Mutational analysis of a minibinder against an archaeal chorismate-binding protein

A tyrosine on one strand of the target marks the binding site, lying among other aromatic side chains, with a glycine- and proline-rich loop alongside and lysines and arginines nearby. The target is a chorismate-binding protein from Candidatus Bathyarchaeota archaeon, possibly a single domain of it. All structures and effects on binding described here come from computational prediction, not from laboratory experiments.

Target sequence: MVSCPNCKVKVNPLKEWTYGPKGRKGPTFQVYAFECPNCGLKFRNYLQAGQVKFTLALKEGRFRKVR

Starting 94-residue binder: GGGEDEEEDEKMIKKVFKMLSKIYSKLLKEAKELAKSDKHNKKRIRQIIKMAQHMKEEFETKFERNDEEEAAMMAEPIFDDLIKELKKILKKLN

A model of the two together, with the target as the first chain:
């Protein structure tokens, strides 16, 4: 559960997936995808080592960085 | 945007990740082999670090120019981790 970047309501992830090799050293990301029930914003959190590294939001058909 | 745009973006990002992972593995393997084969290969390993730094800038610029911000944001931590690991290898030779 995280805060929507636009309207700050709490949102649960719709799905999750991983980039990277499982069980060996290499670059990895855990990704969570969300859709805010209040404003409709679709966004993704990319994590490394359990920490959010960046957040992207869908804008004009492309995912773009949000602050 | 539609759901098909999101699906194609996911396929493209997967390909970008695979490409960046191959670069990561190749450069790290090369540095490890140089360190193992000749302890005086510091100059060659520094050249690999410079290459990784240059590639980071090139990929970030390319992705930003092509309006591929998700790819650009993914590339940065991958190259940062690579450069960190390469510097560890170099430090062991000192």
């Amino acid at each position: 559960m995280v805060s929507c970047p636009n309207c700050k309501v709490k949102v649960n992830p719709l799905k999750e997936w991983t980039y990277g090799p499982k069980g060996r050293k290499g670059p990895t990301f855990q990704v969570y995808a969300f859709e805010c029930p209040n404003c409709g914003l679709k966004f993704r959190n990319y994590l490394q080592a359990g920490q959010v590294k960046f957040t992207l939001a869908l804008k004009e058909g492309r995912f773009r960085k949000v602050r | 945007g539609g759901g098909e745009d999101e699906e194609e973006d996911e396929k493209m990002i997967k390909k970008v990740f695979k490409m960046l992972s191959k670069i990561y593995s190749k450069l790290l393997k090369e540095a490890k082999e140089l360190a193992k084969s000749d302890k005086h290969n510091k100059k060659r390993i520094r050249q690999i670090i410079k290459m990784a730094q240059h590639m980071k800038e090139e990929f970030e610029t390319k992705f930003e120019r092509n309006d591929e911000e998700e790819a650009a944001m993914m590339a940065e931590p991958i190259f940062d981790d690579l450069i960190k690991e390469l510097k560890k290898i170099l430090k062991k030779l000192n």

That tyrosine, target Y19, meets I13, K14 and F17 of binder helix 1 and M74 of helix 3. Binder F17, M74, P77 and I78 surround target F29, while binder E6, E10, D67, E70 and E85 form salt bridges. All mutations are in the binder, and the starting design is the first lead.

1. D9->R + E10->D, when placed in the starting design, favorably shifts predicted binding. Binder D9 only grazes target G61, whereas R9 lies against target R62 despite their like charges. The shorter D10 gives up target K15 but keeps its salt bridge to target R44, which binder E6 now also engages. Either the added packing or the regrouped charges could be responsible. This variant becomes the current lead.

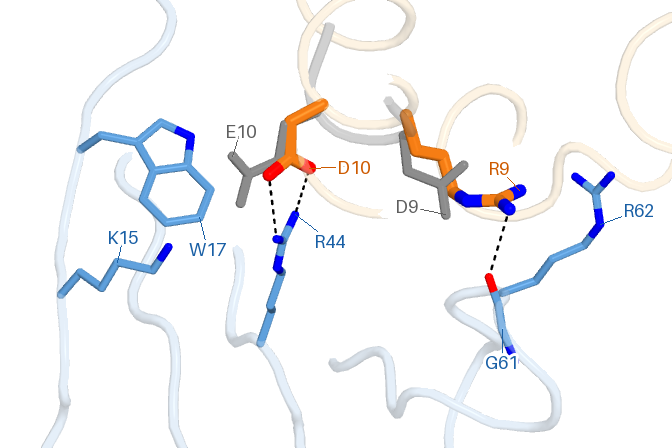
D9->R + E10->D, with old side chains in gray, new ones in orange, and target residues including K15, R44 and R62 in blue. These views use one predicted model apiece and draw its polar contacts as dashes; the description keeps to bonds found in a majority of the models.

2. The D10->E + D67->P + E69->D + M74->Q variant is set against the current lead, and its computed binding is far inferior, with no reliable placement on the target. In the lead, D67 pairs with target R62 and R64, E69 also pairs with R64, and M74 rests on target Y19, F29 and Y46. Losing an acid and putting a polar amide among aromatic rings are both plausible causes.

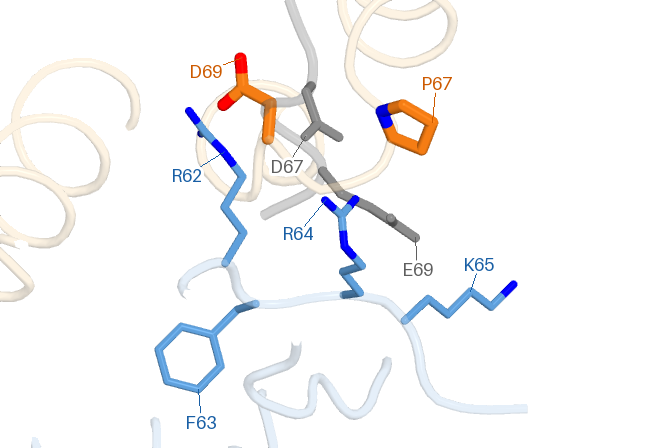
D67->P + E69->D laid onto the lead's pose, beside target R62, R64 and K65.

3. For Y24->K + D67->Y + E69->H + I78->L, binding is predicted to deteriorate sharply, and no dependable complex emerges. Two acids facing the target's arginines disappear, as does the ring covering target G26 and P27. The share of I78->L, beside target P27 and F29, cannot be separated.

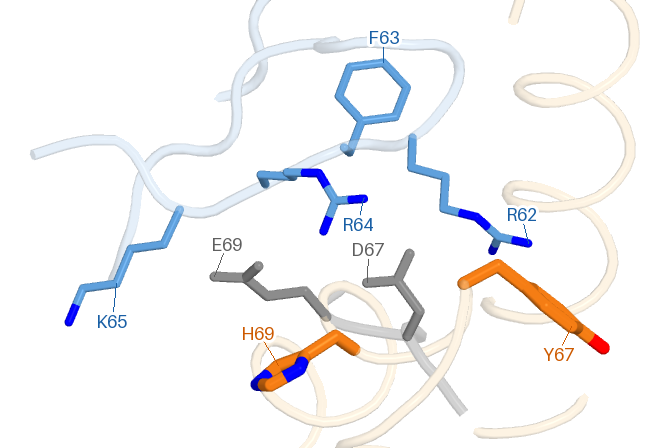
D67->Y + E69->H superimposed on the lead's pose, near target R62 to K65.

4. S21->M + M74->W, introduced into the current lead, shifts modelled binding very unfavorably and leaves the pose uncertain. Binder S21 only brushes target P21 and P27, while M74 already contacts three target rings. Either larger replacement may exceed the available space.

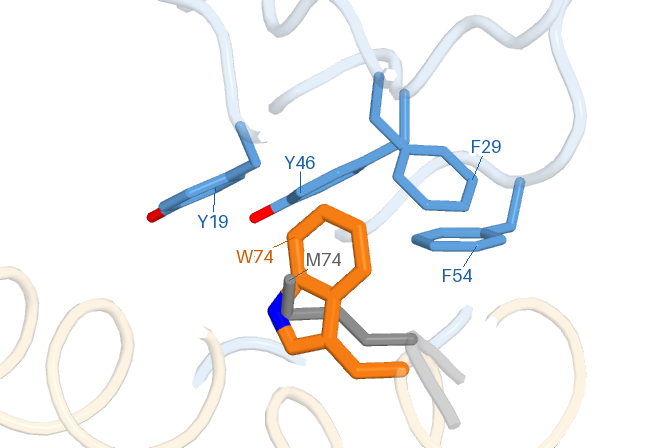
M74->W with target Y19, F29, Y46 and F54.

5. Compared with the current lead, K14->I + M73->Y + M74->W + I78->G has far inferior predicted binding, again without a credible pose. All four original residues touch the target, including M73 at target F54, L56 and K65. Two adjacent large rings may crowd the interface, and glycine removes the side chain covering target P27 and F29 while possibly weakening helix 3.

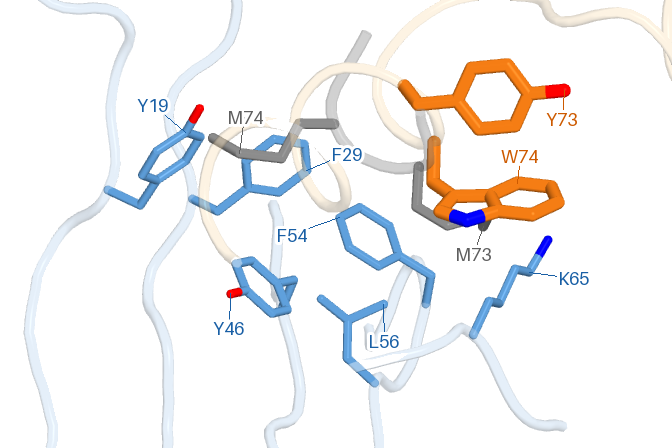
M73->Y + M74->W with target Y19, F29, Y46, F54, L56 and K65.

6. With F17->Y + S21->T + K29->N, binding is expected to improve. Binder Y17 retains the ring packing against target Y19 and F29 and adds hydrogen bonds to the backbone of target Y19 and P27. Binder T21 hydrogen-bonds to target R24, while N29 scarcely reaches target K25. Binder K22, Y24 and S25 also gain contacts with this target loop, suggesting that closer engagement along helix 1 underlies the gain. All three mutations are carried forward.

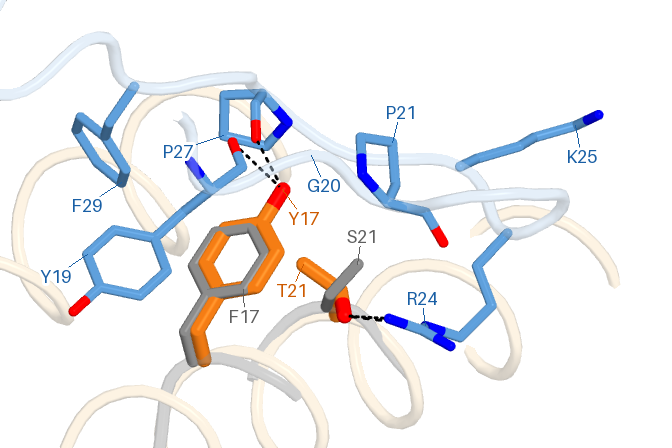
F17->Y + S21->T with target Y19, P21, R24, P27 and F29.

7. Placing I13->F + K14->H + D67->Y + E69->K in the current lead causes a large unfavorable shift in predicted binding. Binder F13 extends to target Y46 and L56, but H14 almost loses target Y19, and neither Y67 nor K69 holds a stable contact. The lost salt bridges to target R62 and R64, along with lost hydrogen bonds from binder Y17 and T21, probably outweigh the added packing.

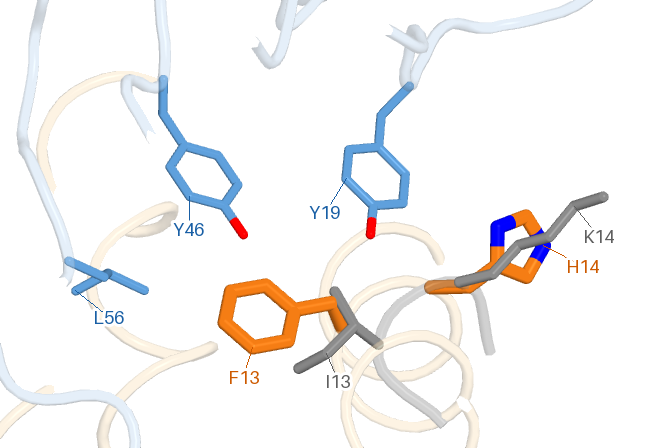
I13->F + K14->H with target Y19, Y46 and L56.

8. K14->A + K22->Q + I78->V is indistinguishable from the current lead in computed binding and is not retained. Binder Q22 still meets target R24, and V78 still covers target P27 and F29. A14 largely gives up target Y19, which suggests that the lysine's packing contributes little.

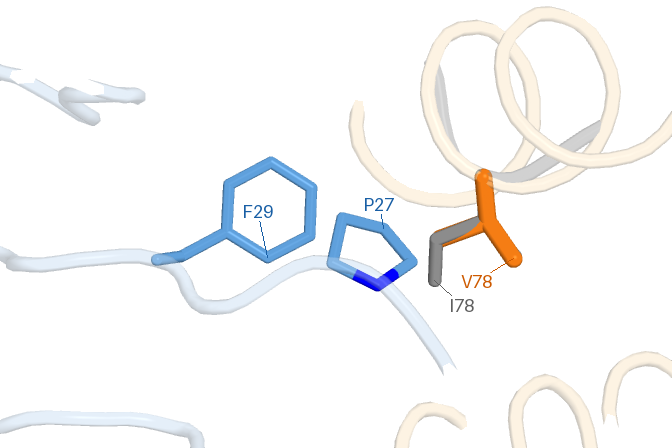
I78->V with target P27 and F29.

9. For K18->R + D67->N + E69->R, modelled binding deteriorates greatly. Binder N67 touches target R62 and R69 lies against target F63, but the salt bridges from both positions are gone, as is that from binder E68. Position 18 loses only a marginal contact, so removing negative charge opposite the target's arginines is the likelier cause.

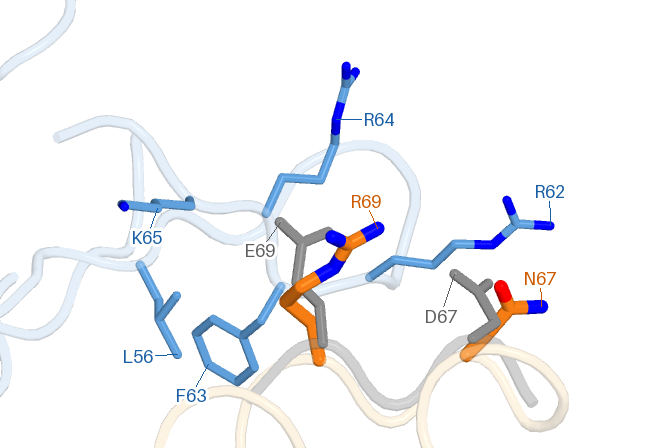
D67->N + E69->R with target R62, F63, R64 and K65.

10. I13->V + K14->Y + Y17->M + E68->D moves predicted binding strongly in the unfavorable direction. Binder M17 keeps only its packing on target Y19 and has no hydroxyl for backbone hydrogen bonds. V13 hardly reaches that tyrosine, and D68 no longer pairs with target R62. Several helix 1 contacts with target R24 and K25 also lapse, so the damage may be cumulative.

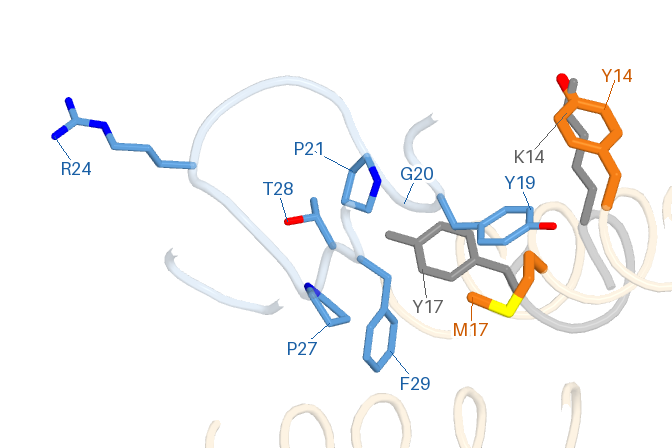
K14->Y + Y17->M with target Y19, G20, P21, P27 and F29.

11. The L28->M + K32->Q + P77->V + K92->A variant, set against the current lead, shows superior computed binding. Binder P77 touches only target F29, whereas V77 also reaches target K53 and F54, and it restores a backbone NH within the helix. Q32 replaces a like-charge approach to target K25 with a hydrogen bond. Either could explain the gain, since M28 barely meets the target and A92 has no lasting contact. This becomes the current lead.

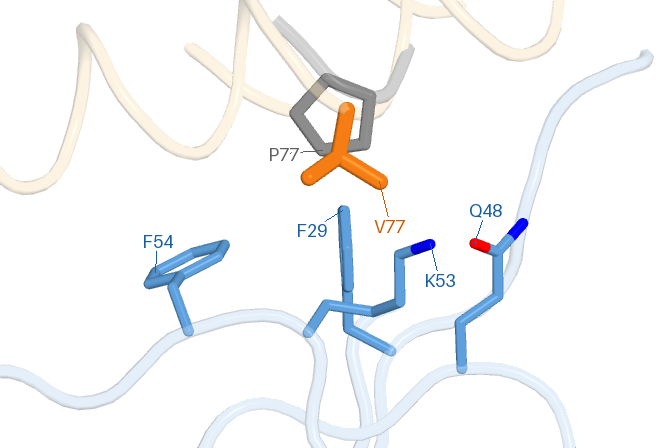
P77->V with target F29, Q48, K53 and F54.

12. For Q32->H + M73->L + M74->L, predicted binding persists about unchanged, and the lead stands. Binder L73 adds target L56, L74 loses target Y19, and H32 loses the hydrogen bond to target K25. These effects may be small or may cancel.

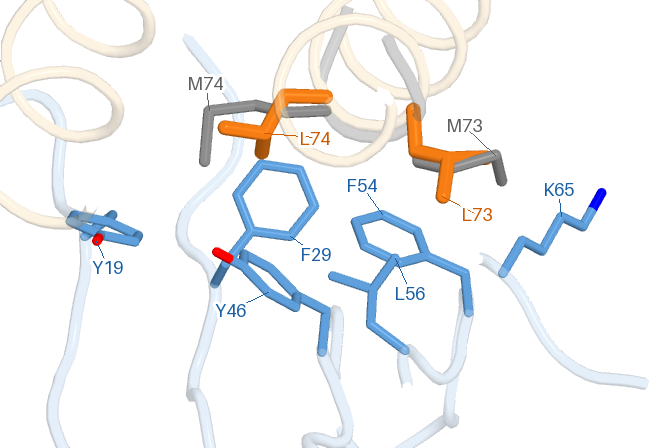
M73->L + M74->L with target Y19, F29, Y46, F54 and L56.

13. K22->I + N29->H + I78->R, placed in the current lead, shifts modelled binding very unfavorably. Binder I22 loses target R24, and H29 loses the hydrogen bond that N29 now makes to target K25. R78 keeps target P27 but leaves F29. A charge probably suits this nonpolar patch poorly, although the looser hold on the loop may matter as much.

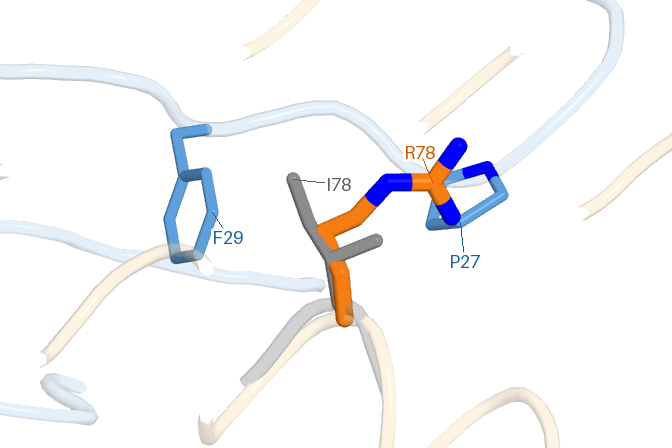
I78->R with target P27 and F29.

14. Against the current lead, K14->R + M74->F gives indistinguishable predicted binding and is not adopted. Binder R14 adds a hydrogen bond to the backbone of target T18, and F74 adds target F54 to the methionine's three aromatic partners. A single ring apparently fits here, but the contacts do not explain the lack of gain.

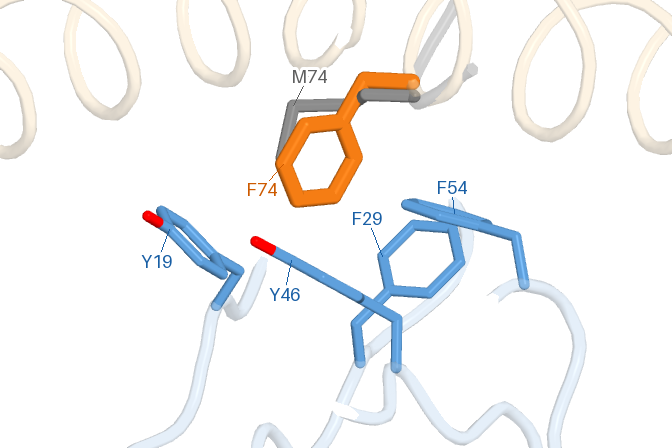
M74->F with target Y19, F29, Y46 and F54.

15. With S25->Y + M73->T, binding is expected to stay much the same, so the lead is kept. Binder Y25 gains target P21, while T73 keeps target F54 but loses K65. The hydrogen bonds from binder Y17 to target Y19 and from binder T21 to target R24 disappear, suggesting that neither is indispensable.

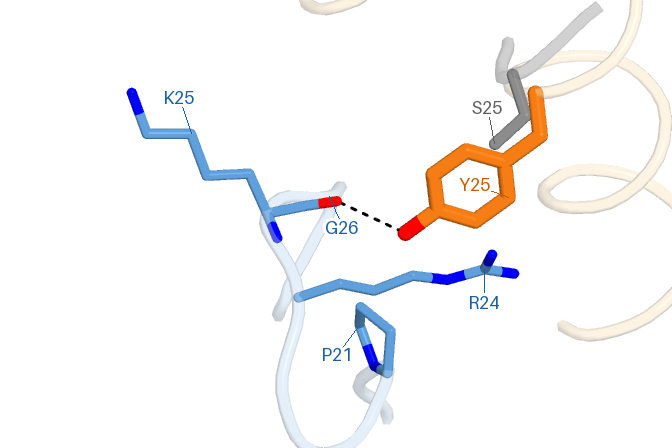
S25->Y with target P21, R24, K25 and G26.

16. K11->R + K14->R leaves computed binding about where it was and is not carried forward. Position 11 has no consistent target contact with either side chain. Binder R14 again bonds to the backbone of target T18 without evident benefit.

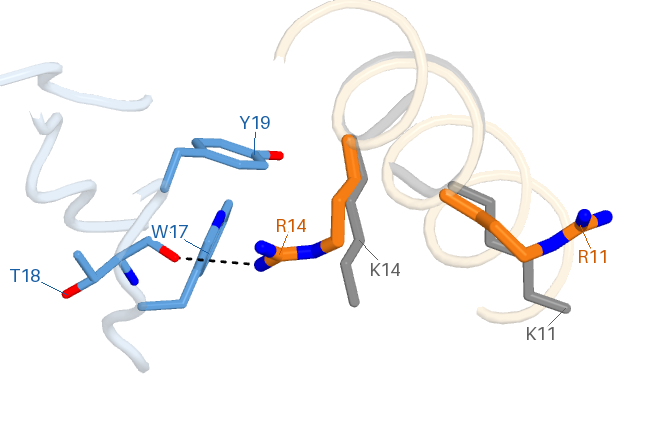
K11->R + K14->R with target W17, T18 and Y19.

The best design overall is variant 11, whose predicted binding is far better than that of the starting design. It carries D9->R + E10->D + F17->Y + S21->T + L28->M + K29->N + K32->Q + P77->V + K92->A, and its interface is modelled with confidence.

Final sequence: GGGEDEEERDKMIKKVYKMLTKIYSKLMNEAQELAKSDKHNKKRIRQIIKMAQHMKEEFETKFERNDEEEAAMMAEVIFDDLIKELKKILKALN

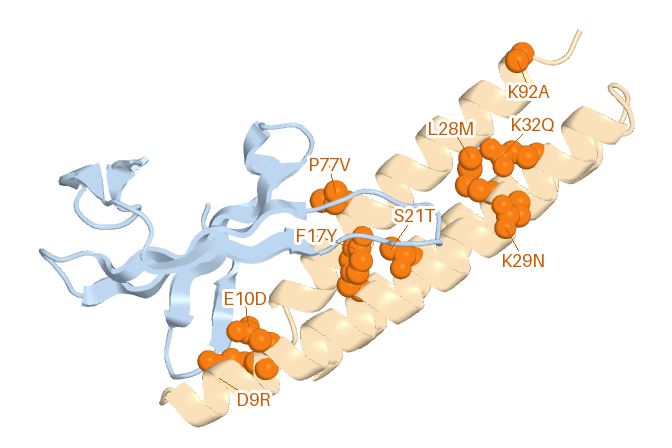
The final complex, with the target in pale blue, the binder in pale orange and side chains that differ from the start as orange spheres.

The predictions favor a binder with a nonpolar center flanked by acidic and hydrogen-bonding groups, although no mutation is tested alone. At the center, they favor tyrosine at binder position 17, which both packs and bonds to the target backbone, and moderately sized hydrophobic residues at 13, 74, 77 and 78 over target Y19, F29, Y46 and F54. Leucine or phenylalanine at 74 and valine at 78 appear tolerated, and positions 14 and 73 accept some variety.

On one flank, the predictions favor acids at binder 67 to 69 facing target R62 and R64, and at 6, 10 and 70 around target R44. On the other, they favor neutral polar residues at binder 21, 29 and 32 along target R24 and K25. They disfavor combinations that remove the acids at 67 and 69, replace the ring at 17 with methionine, put tryptophan or glutamine at 74, or put glycine or arginine at 78.